The target is a DUF1330 domain-containing protein from Paenibacillaceae, or possibly one domain of it: MNAYALMVEYRIEEEARADYLALIGRLAEGGVPVSLYEGTDQPNLFVEIWPAASEEEARACQEERLSERSPWVGIGGMVAGGRSRIHAWTFKPSLGRRPLA

The starting design is a 90-residue minibinder: SKYREEAREYVRESQSKLDRGEELSFREVFRILYAVMDYISILIMEGELPRELIEEMMRLLRSLRERYGGKKERIRERIEQALRILDALQ

Co-folded model of the target and the binder:
């Protein structure tokens, strides 16, 4: 059960959009357990959600995802404002959530 | 991997354009920069980014910096970012 998560958020420069989508498509084909979203009202704002089983796993995922040796490093060259504008947070399950089923 | 040989050919052709003095538009410069970043990521994923290809990529980026880095801040910034990434991989 993967109740924790790493969230990574950034804006992609408009001129890099085509290259970004091609790269992200190739990286995702590797069976990587990431879910990708784009803002409905904020074009080129992208969010990655990486599931994790624990806080420790989420933090390790964060270190790996942001490493310059990661296959995801190429995205940093496409981010508006540069790699420093990639934002990442880890999340734990919240006790305030009520299940529907 | 076919991407390793494809990347090598792309980098060498791009370098050849610069060596001939071919003038590139800013759009073409950005295309080269983003293509190099794509190849870096894909080849890291496949474990197939050899040192000599890294050196060829760095040479291309330094050539682009020399020719275009003073003409547009965003080009200079992206080249320097790419060079830092490649340097960290050596």
């Amino acid at each position: 059960m993967n109740a924790y998560a790493l969230m990574v958020e950034y804006r992609i420069e408009e001129e890099a959009r085509a290259d970004y989508l091609a790269l992200i498509g190739r990286l995702a084909e590797g069976g990587v357990p990431v879910s990708l979203y784009e803002g409905t009202d904020q074009p080129n704002l992208f969010v990655e959600i990486w599931p994790a089983a624990s806080e420790e796993e989420a933090r390790a995922c964060q270190e790996e995802r942001l490493s310059e040796r990661s296959p995801w490093v190429g995205i940093g060259g496409m981010v508006a404002g540069g790699r420093s504008r990639i934002h990442a947070w880890t999340f734990k399950p919240s006790l305030g959530r009520r299940p529907l089923a | 991997s076919k991407y390793r040989e494809e990347a090598r050919e792309y980098v060498r052709e791009s370098q050849s354009k610069l060596d001939r003095g071919e003038e590139l538009s800013f759009r073409e410069v950005f295309r080269i920069l983003y293509a190099v970043m794509d190849y870096i990521s894909i080849l890291i994923m496949e474990g197939e980014l050899p040192r000599e290809l890294i050196e060829e990529m760095m040479r291309l980026l330094r050539s682009l910096r020399e020719r275009y880095g003073g003409k547009k801040e965003r080009i200079r910034e992206r080249i320097e970012q790419a060079l830092r990434i490649l340097d960290a991989l050596q």

The site on the target is mostly helical. One side runs from Glu13 to Val32 and includes Asp19, Leu23 and Arg26. The other, from Glu68 to Arg83, contains Pro71, Val73 and several glycines. The binder meets this surface mainly with its second and fourth helices.

All structures here are computed, as is every judgment of whether binding rises, falls or holds; nothing is measured. Each trial mutates the best design so far, called the baseline, and is compared with it.

The first trial is R78N, in the binder's fourth helix. Arg78 forms a salt bridge with the target's Glu13 and hydrogen bonds to the backbone of Gly77 and Val79. Per the model, R78N probably enhances recognition of the target. The shorter, neutral Asn78 only grazes Gly77, so the contacts do not explain the gain. R78N joins the baseline.

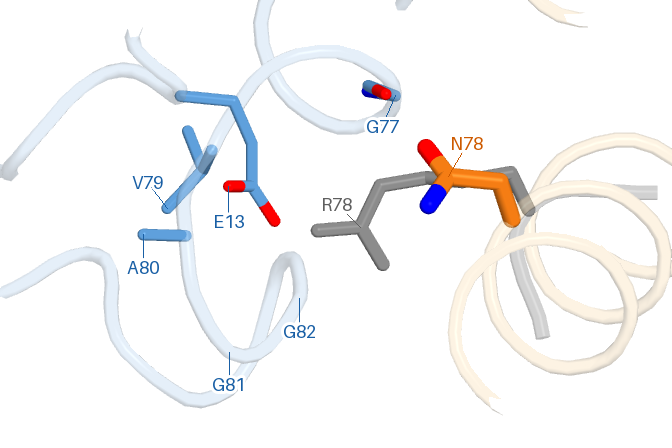
R78N beside the target's Glu13, Gly77 and Val79, with the old side chain gray, the new one orange and target residues blue. Only one of the repeated predictions is pictured each time, with dashes for its possible hydrogen bonds; only those that persist from model to model count as bonds in the text.

Next is R31Q, in the second helix, where Arg31 pairs with the target's Asp19. The mutation is predicted to compromise affinity. Gln31 finds no lasting partner on the target. Glutamine is polar but uncharged, so the likely cost is the lost attraction to the aspartate. Arg31 stays.

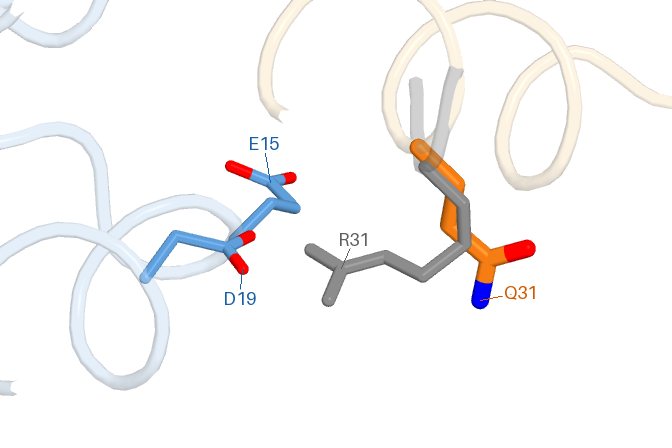
R31Q with the target's Glu15 and Asp19.

Y34F removes a hydroxyl from a second-helix ring that lies against the target's Glu15, Ala16, Asp19 and Met78. Relative to the baseline, it strengthens the modelled association. Phe34 keeps the same neighbors. Elsewhere, the binder's Tyr3 and Asn78 gain hydrogen bonds to Arg26 and Glu13 respectively, and its Met45 reaches Arg26. The ring seems to be what this spot needs, and dropping the hydroxyl may avoid the cost of stripping water from it. Y34F is carried forward.

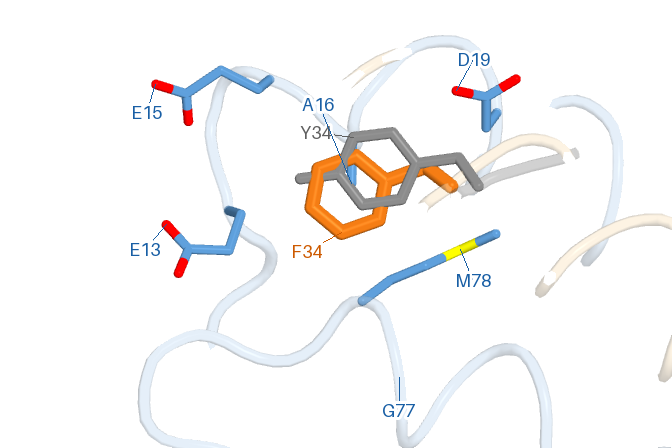
Y34F among the target's Glu15, Ala16, Asp19 and Met78.

Q81L and L89M come together in the fourth helix. Gln81 rests against the target's Gly82 and Arg83, while Leu89 touches Arg69 and makes a backbone hydrogen bond to it. The computed call is much worse. The model can no longer place the binder reliably, so there are no new contacts to read. Leucine removes a polar group beside an arginine and methionine is more flexible than the leucine it replaces, but either could be responsible. Neither is kept.

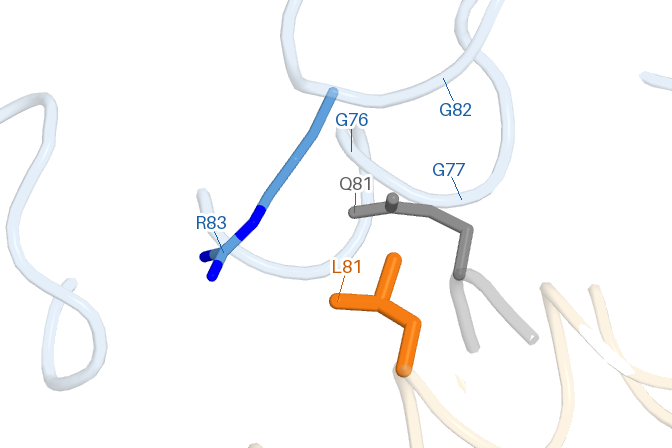
Q81L near the target's Gly82 and Arg83.

I42V shortens a second-helix side chain that leans on the target's Arg26. This variant's predicted binding is on par with the baseline's. Val42 still reaches Arg26, which suggests that the extra carbon of isoleucine contributes little in this setting. With no clear gain, Ile42 remains.

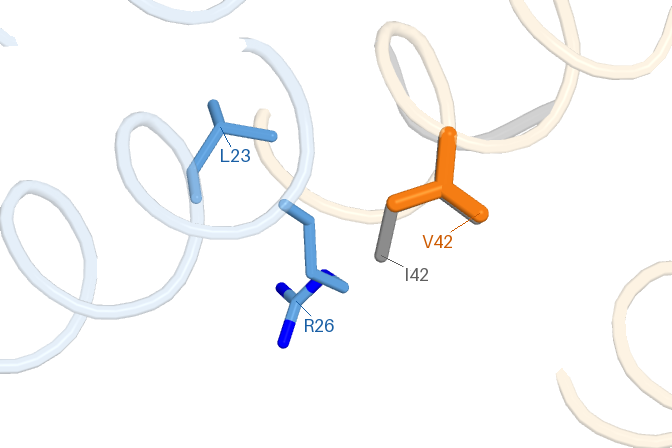
I42V with the target's Leu23 and Arg26.

Consider Y3Q with F34K. Tyr3, in the first helix, hydrogen bonds to the target's Arg26, and Phe34 covers Glu15, Ala16, Asp19 and Met78. The pair is expected to hurt binding badly, and no dependable complex emerges. Lysine might seem suited to the nearby acids, but it lacks the ring's broad nonpolar face. Losing Tyr3 could also matter, and this trial cannot separate the two. Both mutations are dropped.

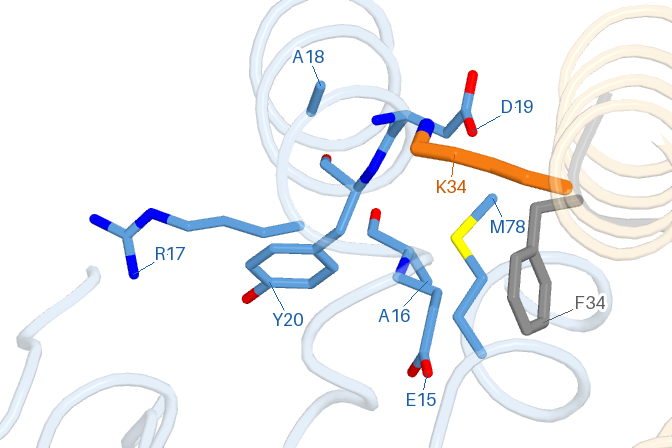
F34K, with the variant laid onto the earlier design's pose, near the target's Glu15, Ala16, Asp19 and Met78.

F34R changes that ring alone, at the same patch around the target's Ala16 and Met78. Per the model, it probably impairs recognition severely. Again the binder's placement is uncertain, and this time one mutation is enough. Position 34 appears to need nonpolar packing more than a positive charge: acidic neighbors do not guarantee a useful salt bridge. Phe34 is retained.

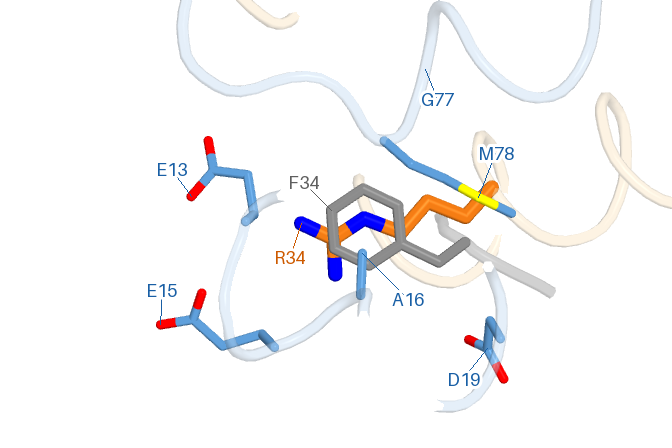
F34R facing the target's Glu15, Ala16, Asp19 and Met78.

Q81R replaces the glutamine beside the target's Gly82 and Arg83. This mutation sharply compromises predicted affinity, leaving no trustworthy binding arrangement. A longer, positive side chain may crowd the site and repel Arg83, though there is no reliable structure to confirm it. The baseline keeps Gln81.

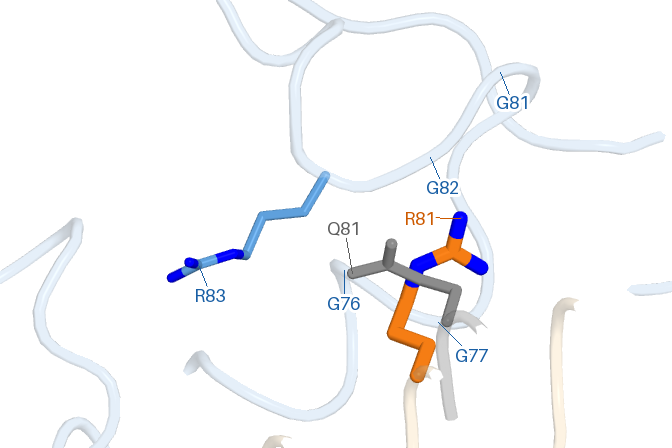
Q81R with the target's Gly82 and Arg83.

I44L and I85L swap two isoleucines for their isomer. Ile44, in the second helix, meets the target's Ser70 and Pro71; Ile85, in the fourth, meets Val73 and Arg83. Relative to the baseline, the pair greatly weakens the modelled association, and the binder has no well-defined position on the target. Leucine is similarly hydrophobic but branches farther from the backbone, so shape probably matters at one or both sites. Both isoleucines stay.

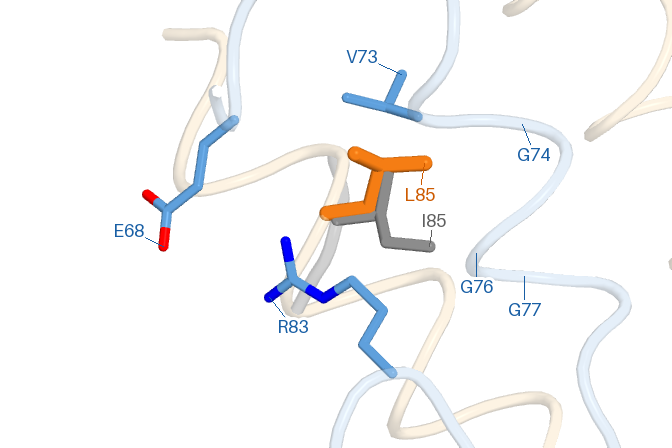
I85L, with the variant superimposed on the earlier design's pose, near the target's Val73 and Arg83.

D38F and M45F put two rings on the second helix. In the baseline, Asp38 lies close to the like-charged Asp19 of the target, and Met45 touches Arg26, Leu27 and Pro71. The prediction comes out much better. Phe38 settles against Ala22 and Leu23, while Phe45 spans Leu27, Gly30, Val32 and Pro71. The binder's Ile42 also gains Leu23, although Phe30 loses contact with Glu15 and Asn78 its hydrogen bond to Glu13.

The likely explanation is relief of charge repulsion together with fuller burial of the target's nonpolar surface. The trial does not show how the credit divides. Both mutations enter the baseline.

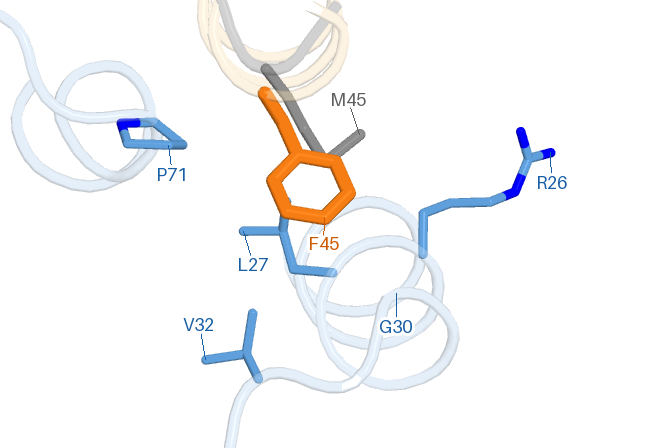
M45F among the target's Arg26, Leu27, Gly30, Val32 and Pro71.

S41N enlarges a residue between those rings. Ser41 sits against the target's Leu23 and hydrogen bonds to the backbone of Pro71 and Gly74. The variant's computed binding is far weaker than the baseline's, with no credible docking arrangement. Serine's short reach suggests that the two backbones are close here, leaving little room for an amide. S41N is discarded.

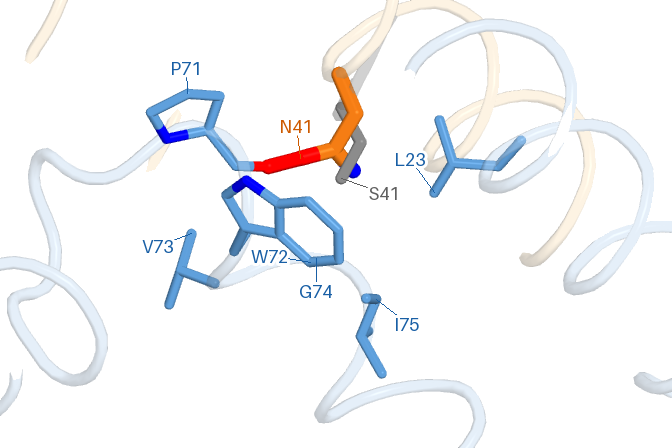
S41N near the target's Leu23, Pro71 and Gly74.

Now take S41Q, which offers a longer, more flexible amide in place of the serine bonded to the target's Pro71 and Gly74. It is predicted to hurt binding greatly, and the model again cannot settle on a complex. Both amides can form hydrogen bonds, so their shared problem is probably size or geometry. Ser41 stays.

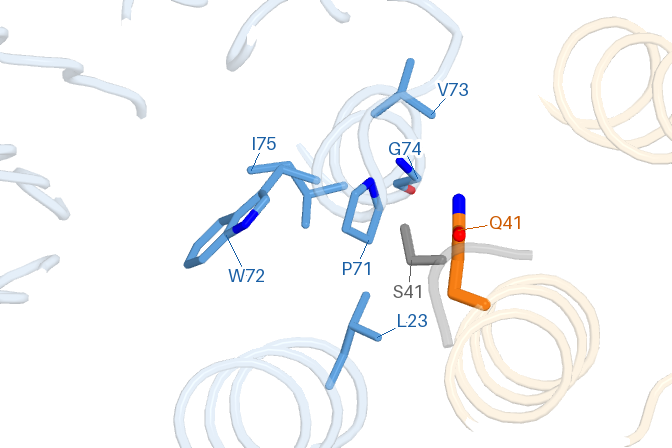
S41Q near the target's Leu23, Pro71 and Gly74.

A35I and I42V both alter the second helix. Ala35 just brushes the target's Asp19, and Ile42 now contacts Leu23 as well as Arg26. Per the model, the combination probably impairs recognition substantially. Ile35 still only brushes Asp19, and Val42 keeps Arg26 but misses Leu23. The binder's Phe34, Met37 and Ile44 also lose contact with Glu13, Met78 and Ser70, respectively.

The added bulk at 35 may unsettle the helix. However, I42V made little difference only before Ile42 reached Leu23, so it cannot be assumed harmless now. Neither mutation is kept.

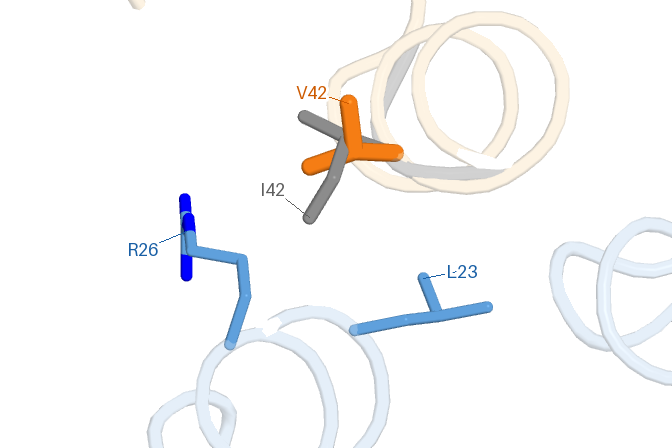
I42V beside the target's Leu23 and Arg26.

I85N puts a polar residue of similar size where Ile85 meets the target's Val73, Gly76 and Arg83. The mutation heavily compromises expected affinity. The binder adopts a different pose, in which Asn85 has no stable contact with the target. This suggests that nonpolar packing here helps hold the fourth helix in place. Ile85 is retained.

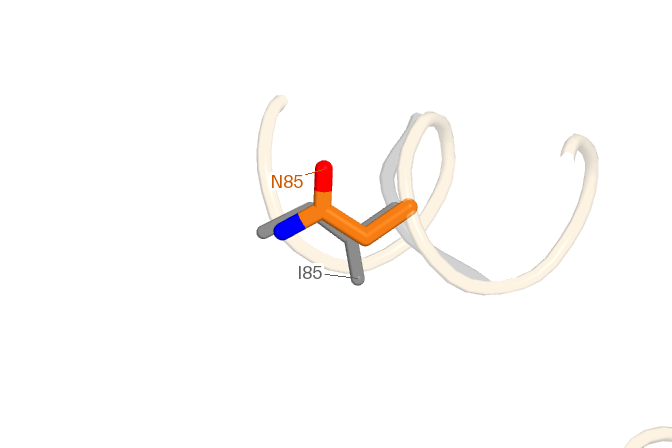
I85N, with the old binder laid onto the new pose and no target residue near enough to draw.

F38A trims away the ring that rests on the target's Ala22 and Leu23. Relative to the baseline, it weakens the predicted association. Ala38 makes only glancing contact with Asp19, Leu23 and Met78, and the binder's Ile42 loses Leu23. Alanine brings back no negative charge, so the ring itself appears to contribute, beyond any benefit of removing the original aspartate. Phe38 stays.

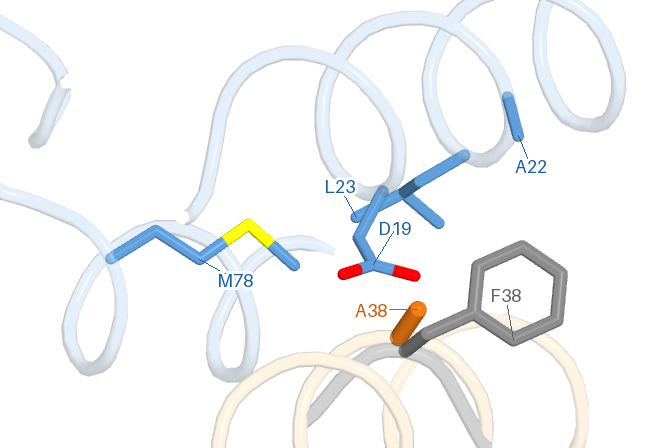
F38A with the target's Asp19, Ala22, Leu23 and Met78.

F38A is next combined with A88R. Phe38 covers the target's Ala22 and Leu23, while Ala88, late in the fourth helix, touches Glu68. The computed verdict is much worse. Ala38 again makes little contact, but Arg88 forms a salt bridge with Glu68, and the binder's Phe45 and Glu46 reach Arg26. Meanwhile its Met37 loses Met78, Ile44 loses Ser70, and Arg74 loses its salt bridge to Glu15.

The drop exceeds that for F38A alone, suggesting that Arg88 adds harm in this combination, perhaps by shifting the binder away from existing contacts. The baseline is unchanged.

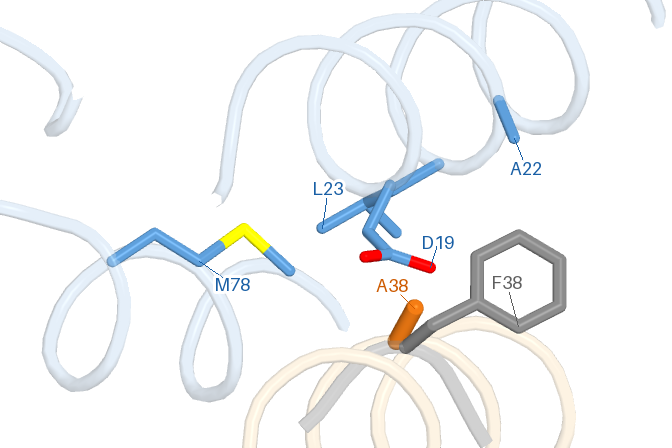
F38A, in the double mutant, with the target's Asp19, Ala22, Leu23 and Met78.

Q81E places a negative charge where Gln81 meets the target's Gly82 and Arg83. This variant's modelled binding is weaker than the baseline's. Glu81 does form a salt bridge with Arg83, but the binder's Ile85 loses contact with Gly76 and Arg83. The ion pair apparently fails to repay that lost packing. Since arginine also fares poorly here, neutral glutamine seems the better fit, and it stays.

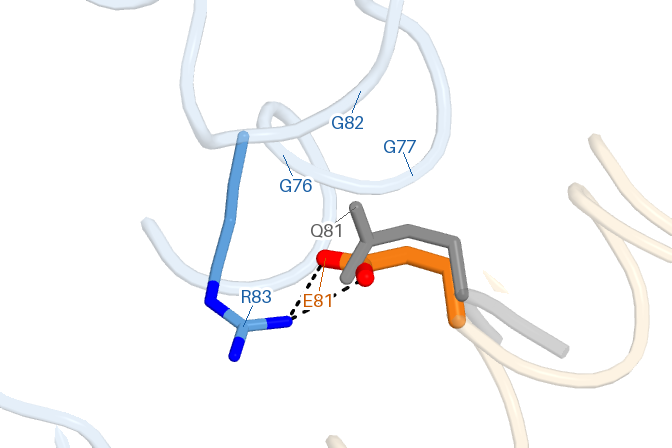
Q81E with the target's Gly76, Gly82 and Arg83.

The best design overall carries Y34F, D38F, M45F and R78N. It has a confidently modelled interface and is predicted to bind far better than the starting design. Its sequence is: SKYREEAREYVRESQSKLDRGEELSFREVFRILFAVMFYISILIFEGELPRELIEEMMRLLRSLRERYGGKKERIRENIEQALRILDALQ

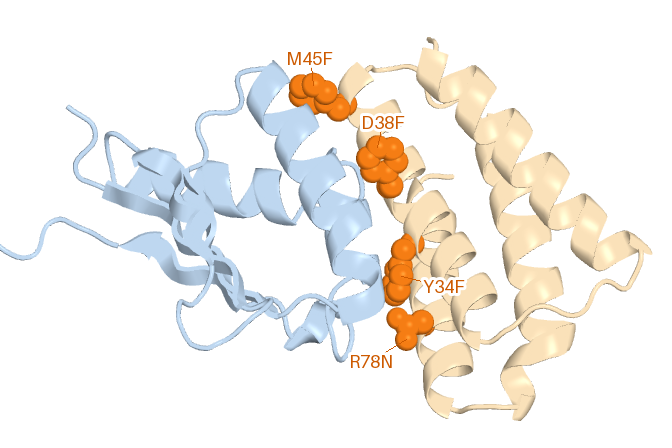
The final complex, with the target pale blue, the binder pale orange and the side chains that differ from the start as orange spheres.

Against this target, the predictions favor a largely nonpolar face on the binder's second helix. Phe34 lies over the target's Ala16 and Met78, Phe38 over Ala22 and Leu23, and Phe45, tested only alongside Phe38, over Leu27, Val32 and Pro71. Met37, Ile42 and Ile44 complete that face. Within it, position 41 favors a small serine that can hydrogen bond to the target's backbone, while Arg31 is worth keeping near Asp19.

On the fourth helix, the predictions favor asparagine over arginine at 78, neutral glutamine at 81 and nonpolar isoleucine at 85, with Arg74 still paired to the target's Glu13 and Glu15. They argue against a positive charge at 34, larger amides at 41, alanine in place of the ring at 38, either charge at 81 and a polar residue at 85. They also counsel against adding a salt bridge where it costs existing packing.